# Shaping a minibinder against a Copia-like domain

A methionine lies exposed on one of the target's helices, offering a flexible, greasy side chain at the heart of the binding site. The target is a retrotransposon Copia-like N-terminal domain-containing protein from Solanaceae, and its partner is a helical minibinder of 86 residues.

Target sequence: MTIGNITSPSDVTLVDDKGNSSSSRPTAFHPDDYTHPCHPLYVHPSDVLGASLVYTPFDGTSYGSWHRNILIALSMRNKLNFINGTTKNPYVGSPVVRQWQRCNDLVISWLTNSLTKEISRSVEYSELAKDIWHELEERWYG

Starting binder: SKGKGGKFTPKELKEDIKLIEEIMNLWRELYLLKMKNKKEPPSEEEKKENDEKFEKLEKLLKKLSVPDNEQHVKELKKMVAELKAQ

Backbone model:
């Protein structure tokens, strides 16, 4: 377990435009650089709208298995933050606001394509992936 | 339904999610270094560091509680193996 956010301080020092800390490591990236594969807003070329995260869409049965598979799949794609409330829509002028919205739309598409049509229609107008997830948990969790 | 014989408690799921996030962050770092190394060959020190990161990655994979036959665990192990072979 990393302690003291060692990666965060190293990441920041790379972007010093005065060059006073030019000994920065090459693997650090600017917080706004969402083209870096480790960035939470990075979208891999295989991450496409309309993909399903599971072989069998959720049909109202076996929620526990489906729920677990979705959490694992989103964790692998570094997008779990979009359903657990740890990320939020950036302010309007933020340099990453459009990329955040793109990622939110991808997660919405993946979630809805992991549901049968009947269940997907009940959540199709949600604008936030976390709201879809919350509704599914309210209806079937526990 | 649950997998064969394996109970997957909320605590084990939470722990596996942390491991998967750590595995994927490390995989992405190695992916970047592999792409960089196609343009700029790595030094011997960089090769050694990369080998150590792959060893750590493989050790993290062994810590997962999710059964090996689970869809996404198979995918994850395939991604690691393919990157190492490059």
């Amino acid at each position: 377990m990393t302690i003291g956010n060692i990666t965060s301080p190293s990441d920041v020092t790379l972007v010093d435009d005065k060059g006073n800390s030019s000994s920065s490591r090459p693997t650090a990236f600017h917080p706004d650089d969402y083209t870096h594969p480790c960035h939470p807003l990075y979208v891999h070329p295989s991450d496409v709208l309309g993909a399903s995260l599971v072989y069998t869409p959720f049909d109202g049965t076996s929620y526990g298995s489906w729920h677990r598979n979705i959490l694992i799949a989103l964790s692998m794609r570094n997008k779990l933050n979009f359903i657990n409330g740890t990320t939020k829509n950036p302010y309007v002028g933020s340099p990453v606001v459009r990329q955040w919205q793109r990622c939110n739309d991808l997660v919405i598409s993946w979630l809805t394509n992991s549901l049968t049509k009947e269940i997907s229609r009940s959540v199709e107008y949600s604008e936030l992936a976390k709201d879809i997830w919350h509704e599914l948990e309210e209806r079937w969790y526990g | 339904s649950k997998g064969k014989g394996g109970k997957f408690t909320p605590k084990e799921l939470k722990e596996d999610i942390k491991l998967i996030e750590e595995i994927m962050n490390l995989w992405r770092e190695l992916y970047l270094l592999k792409m960089k190394n196609k343009k700029e060959p790595p030094s011997e020190e960089e090769k050694k560091e990369n080998d150590e990161k792959f060893e750590k990655l493989e050790k993290l994979l062994k810590k997962l509680s999710v059964p090996d036959n689970e869809q996404h665990v198979k995918e994850l192990k395939k991604m690691v193996a393919e990157l190492k072979a490059q």

Every structure and outcome here is computed rather than measured, so treat each as a plausible guess. Each step mutates the current lead, the best binder so far.

## 1. Position 28

What happens with R to K at position 28, in the binder's first helix? The calculation disfavors it. Arginine rests against target C38 and N78 and hydrogen-bonds to the backbone of target M76, that central methionine. Lysine only grazes the first two and loses the bond as the pose shifts, suggesting that positive charge alone is not enough.

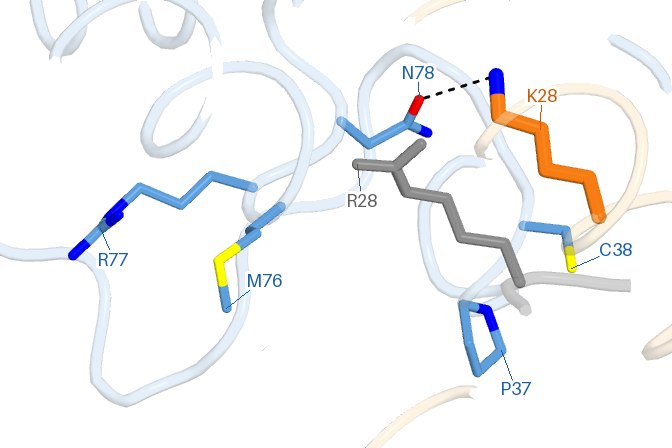
R to K at position 28, with the old side chain gray, the new one orange, and target residues including C38, M76 and N78 blue. The close-ups each come from a single predicted structure, whose polar contacts are dashed; only those that persist from model to model count as bonds in the text.

## 2. Position 28

How about R to V at position 28? This ranks far lower, and the binder cannot be placed reliably. Short, nonpolar valine presumably supplies neither arginine's reach nor its hydrogen bond.

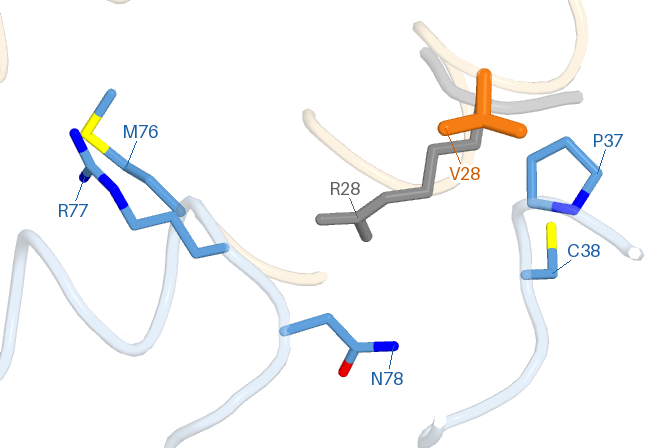
R to V at position 28, with target C38, M76 and N78.

## 3. Positions 24, 28 and 32

What if the first helix takes M to I at position 24, R to Y at 28 and L to Q at 32? Binding is predicted to be severely impaired. The original residues cover target M76, N78 and the loop from H36 to C38, whereas the variant has no trustworthy pose. Blame cannot be divided among the three mutations.

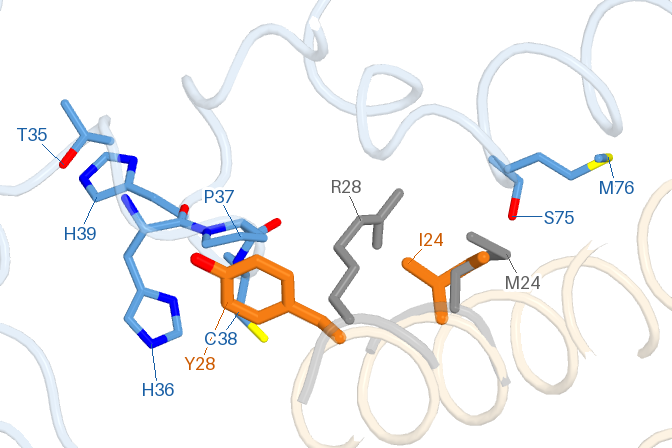
R to Y at position 28 and M to I at 24, laid onto the earlier pose, with target P37, C38 and M76.

## 4. Positions 8 and 21

Do F to M at position 8 and E to Q at 21 help or hurt? They are expected to help, and this variant becomes the current lead. In the opening loop, methionine leans on target R68 as phenylalanine does, while first-helix residue 21 skims target S75 and L80 either way. The pose shifts, but the contacts do not explain the gain.

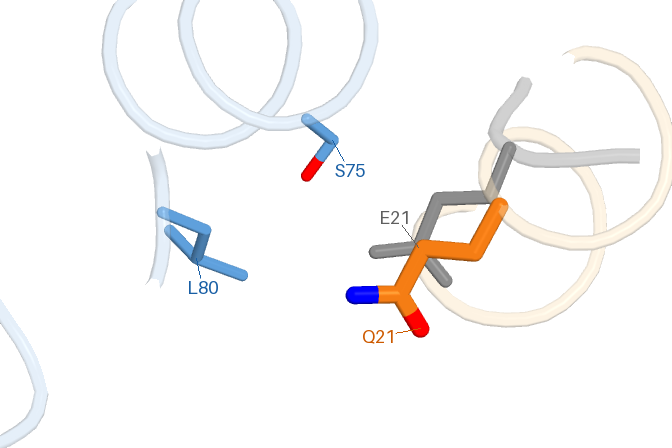
E to Q at position 21, with target S75 and L80.

## 5. Position 31

Where does Y to L at position 31, in the first helix, rank? It ranks lower. Both side chains meet target P37, but binder V66 loses hold of target I72, so the cost may be indirect.

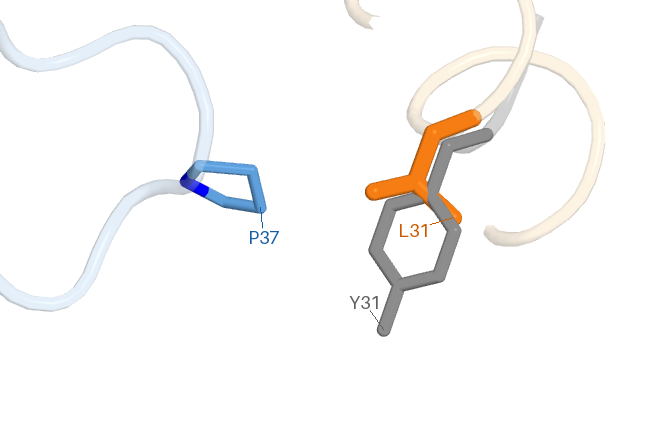
Y to L at position 31, with target P37.

## 6. Position 72

What follows from H to F at position 72, in the third helix? The mutation is expected to hurt. Histidine nestles among target I72, A73 and M76 and hydrogen-bonds to the backbone of target L53. Phenylalanine, in a shifted pose, keeps only target I72, from which binder V66 withdraws. The ring's polar nitrogens probably matter here.

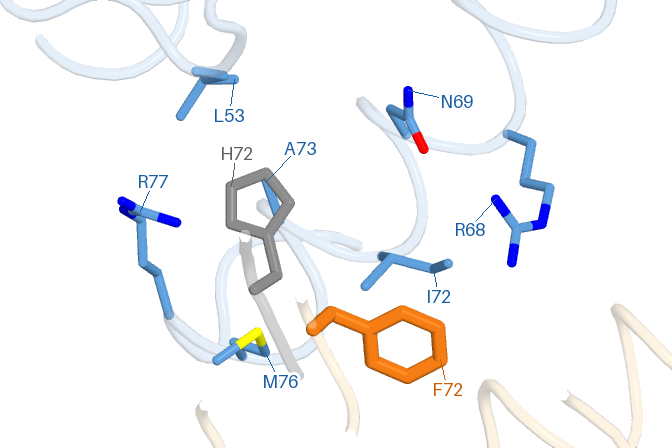
H to F at position 72, with target L53, I72, A73 and M76.

## 7. Position 72

And H to L at position 72? The calculation strongly disfavors it. Leucine touches target N69 and I72 but cannot make histidine's hydrogen bond. The binder moves, separating its I20 from target M76 and its V66 from target I72. Hydrophobic bulk alone seems a poor substitute.

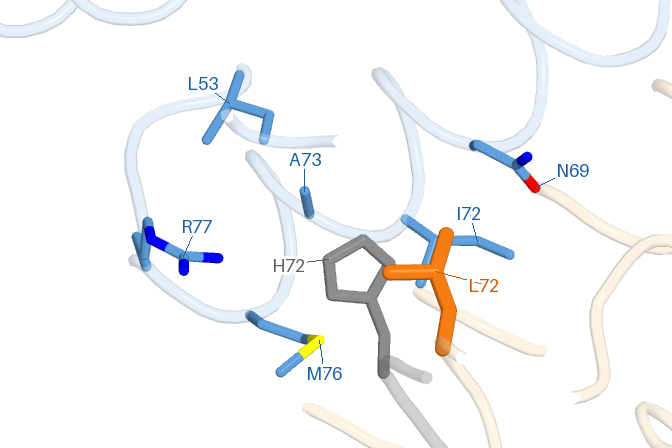
H to L at position 72, with target L53, N69 and I72.

## 8. Positions 28, 32 and 71

How do R to Y at position 28, L to Q at 32 and Q to F at 71 fare together? They rank far lower. In a shifted pose, tyrosine lies against target P37 and C38 without arginine's backbone bond. Glutamine gives up leucine's fit against target T27, H36 and P37, and third-helix residue 71 leaves target Y55. Any of these losses could contribute.

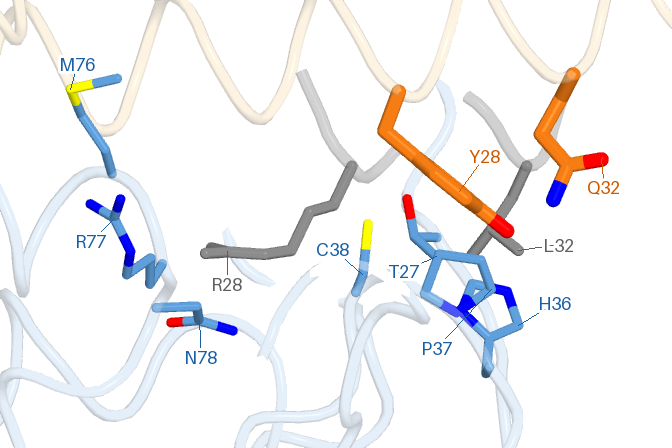
R to Y at position 28 and L to Q at 32, with target H36, P37, C38 and M76.

## 9. Position 32

What does L to A at position 32 do? It is predicted to improve binding and is carried forward. Alanine keeps target P37 while giving up T27 and H36. As the binder resettles, its R28 and M35 also reach target P37, and its W27 meets target H44. A small side chain may let the neighboring helix surface sit closer to this loop.

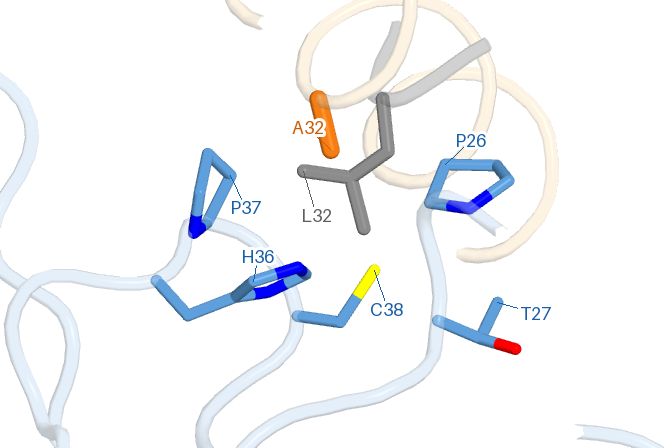
L to A at position 32, with target T27, H36 and P37.

## 10. Positions 31, 50 and 69

What would you expect from Y to L at position 31, N to I at 50 and N to L at 69? The calculation favors the set, making it the current lead. Binder L31 keeps target P37 and trades target H44 for Y42. In a binder loop, L69 gains a nonpolar contact with target I72, while second-helix residue 50 still has no stable partner.

Binder H72 also switches its hydrogen bond from target L53 to N69, and binder R28 leaves target C38. Since the mutation at 31 is disfavored alone in step 5, its companions or the new alanine at 32 may make the difference.

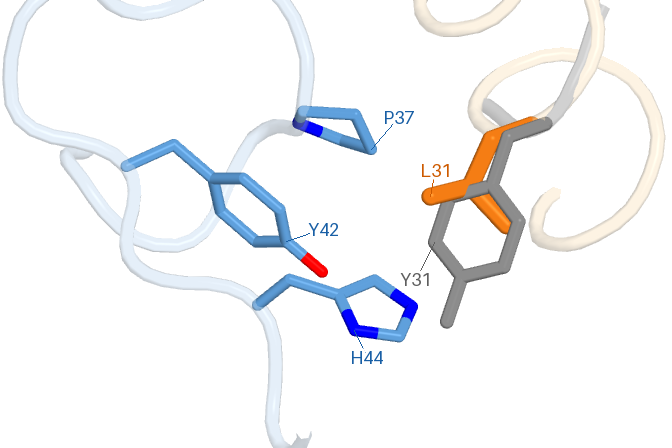
Y to L at position 31, with target P37, Y42 and H44.

## 11. Positions 13, 29 and 31

How does the first helix take L to Y at position 13, E to K at 29 and L to F at 31? The trio is expected to hurt badly. Residue 13 abandons target R68 and I72 for target P9, H67 and Y141. Lysine lacks even glutamate's faint contacts, and phenylalanine loses target Y42 and scarcely reaches P37. The larger rings may be pushing the binder out of place.

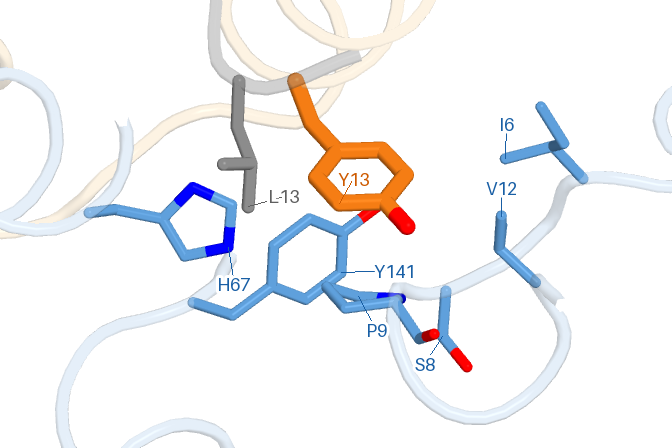
L to Y at position 13, with the old binder laid onto the new pose, and target P9, H67 and Y141.

## 12. Positions 13, 17 and 71

What about L to E at position 13, I to Y at 17 and Q to M at 71? This variant ranks lower. Glutamate replaces leucine's nonpolar contacts with a salt bridge to target R68, tyrosine spans target L71 and now I72, and methionine finds target V54 and Y55. However, binder I20 lifts off target S75 and M76, a central loss that may outweigh those gains.

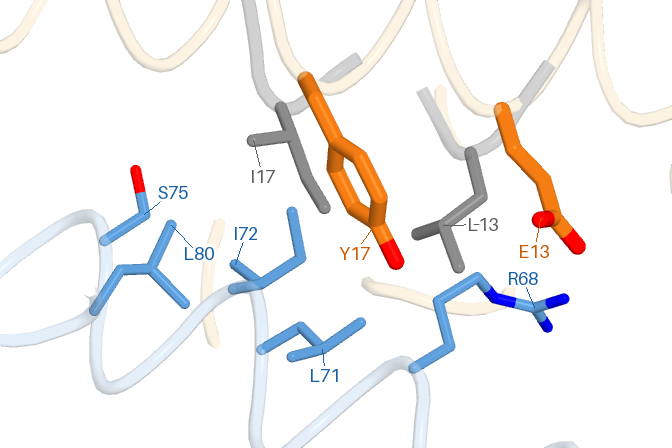
I to Y at position 17 and L to E at 13, with target R68, L71 and I72.

## 13. Positions 13, 71 and 72

Which way do L to D at position 13, Q to F at 71 and H to V at 72 move the design? They are predicted to impair binding greatly. Aspartate pairs with target R68, and phenylalanine covers target I72 and M76 in a shifted pose. Valine retains only target M76, dropping histidine's bond to target N69, and binder I20 again loses target S75 and M76. New contacts apparently cannot compensate.

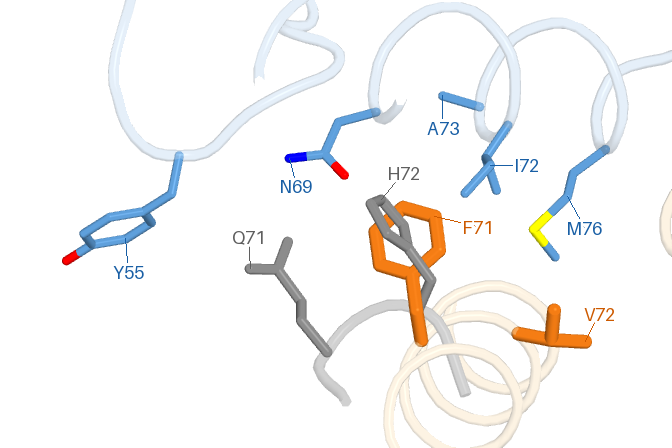
H to V at position 72 and Q to F at 71, with target N69, I72 and M76.

## 14. Positions 28 and 29

What comes of R to A at position 28 with E to M at 29? The pair is heavily disfavored by the calculation. The binder adopts a different pose, with alanine just brushing target P9 and methionine finding no lasting partner. Arginine's contacts with target P37 and N78 vanish, consistent with the loss of an anchor.

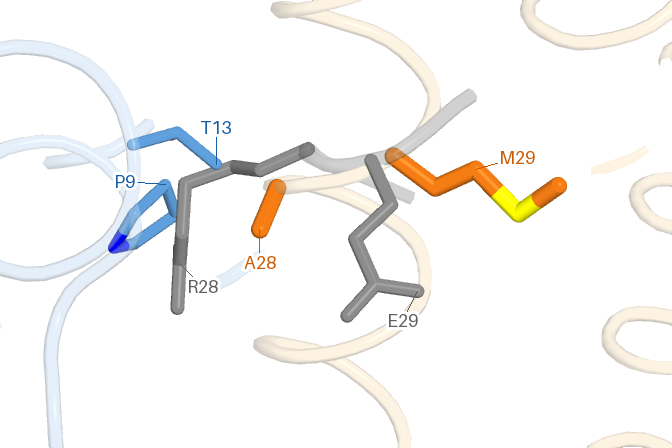
R to A at position 28 and E to M at 29, with the old binder laid onto the new pose, and target P9 and T13.

## 15. Position 31

How does L to F at position 31 do on its own? It is expected to hurt. The ring keeps target P37 and Y42 and adds H44, and binder R28 regains target C38, although binder L33 parts from target P26. These contacts offer no clear explanation.

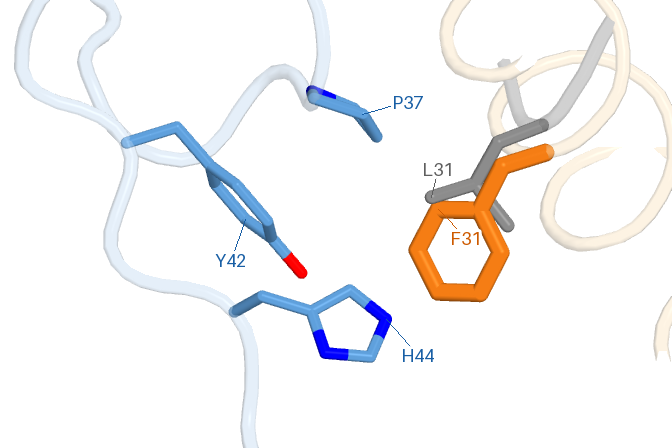
L to F at position 31, with target P37, Y42 and H44.

## 16. Positions 28, 35 and 75

Where do R to S at position 28, M to Y at 35 and E to W at 75 land? They rank below the current lead. Tyrosine keeps target P37 and adds target C38 and a backbone hydrogen bond to target H36. But serine loses arginine's partners as the pose shifts, and tryptophan in the third helix touches target R77 without glutamate's salt bridge. Those losses plausibly dominate.

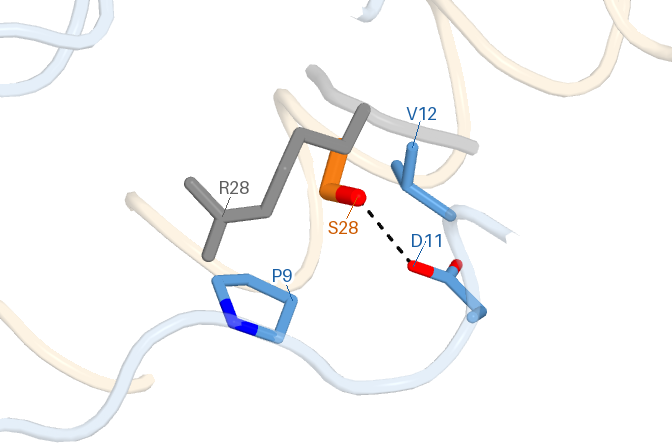
R to S at position 28, with the old binder laid onto the new pose, and target P9, D11 and V12.

## 17. Positions 29, 69 and 76

What is the effect of E to Q at position 29, L to A at 69 and L to I at 76? Binding is predicted to improve, and all three enter the current lead. Where glutamate hardly engages, glutamine hydrogen-bonds to target D17 and rests against target T27 and C38. A neutral amide likely suits that acidic neighbor better.

Alanine eases away from target I72, and third-helix isoleucine keeps target M76. Binder D68 gains a backbone hydrogen bond to target N69, while binder H72 bonds to the backbones of target L53 and N69. No single mutation can claim the credit.

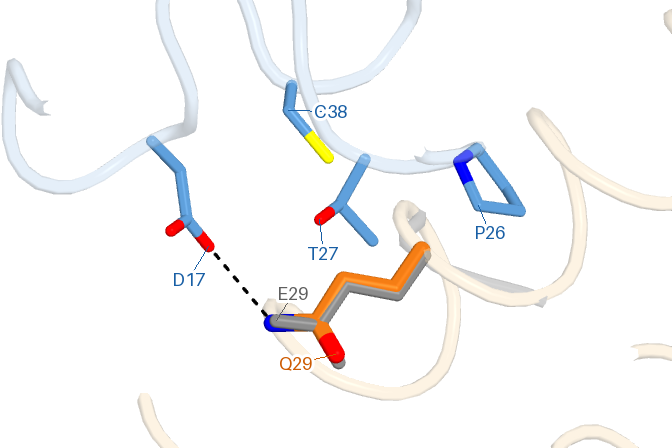
E to Q at position 29, with target D17, T27 and C38.

## 18. Positions 28 and 33

How does R to K at position 28 fare alongside L to N at 33? The variant ranks far lower. Lysine strays to target V15, losing arginine's contacts and backbone bond, and asparagine gives up leucine's contact with target P26. Binder Q29 also slips off target T27, suggesting that the first helix has come unseated.

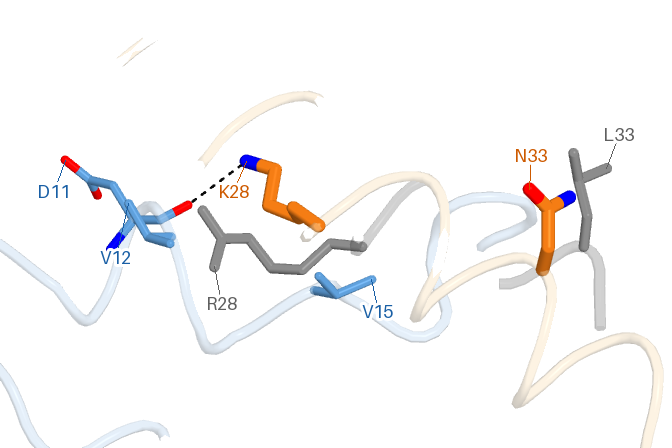
R to K at position 28 and L to N at 33, with the old binder laid onto the new pose, and target D11, V12 and V15.

## What this target wants

The best design comes from step 17 and also carries the mutations of steps 4, 9 and 10. It ranks far above the start, with a confidently predicted interface.

Final binder: SKGKGGKMTPKELKEDIKLIQEIMNLWRQLLALKMKNKKEPPSEEEKKEIDEKFEKLEKLLKKLSVPDAEQHVKEIKKMVAELKAQ

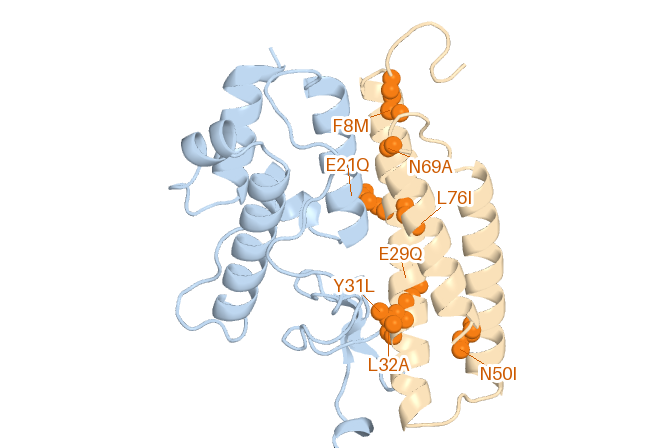
The final complex, with the target pale blue, the binder pale orange, and side chains that differ from the start as orange spheres.

The predictions favor two polar anchors that hydrogen-bond to the target's backbone: binder R28 to target M76, and binder H72 to target L53 and N69. Around them, nonpolar binder I20, M24 and I76 enclose target M76, while binder M8, L13 and I17 follow the target helix along R68 and L71. Acidic binder D68 and E75 pair with target R68 and R77.

Facing the target's P37 loop, the favored arrangement is a small binder A32 flanked by hydrophobic W27, L31, L33 and M35, with neutral Q29 reaching target D17. The calculations argue against replacing either anchor, putting phenylalanine at position 31, or gaining peripheral contacts at the expense of binder I20's central ones.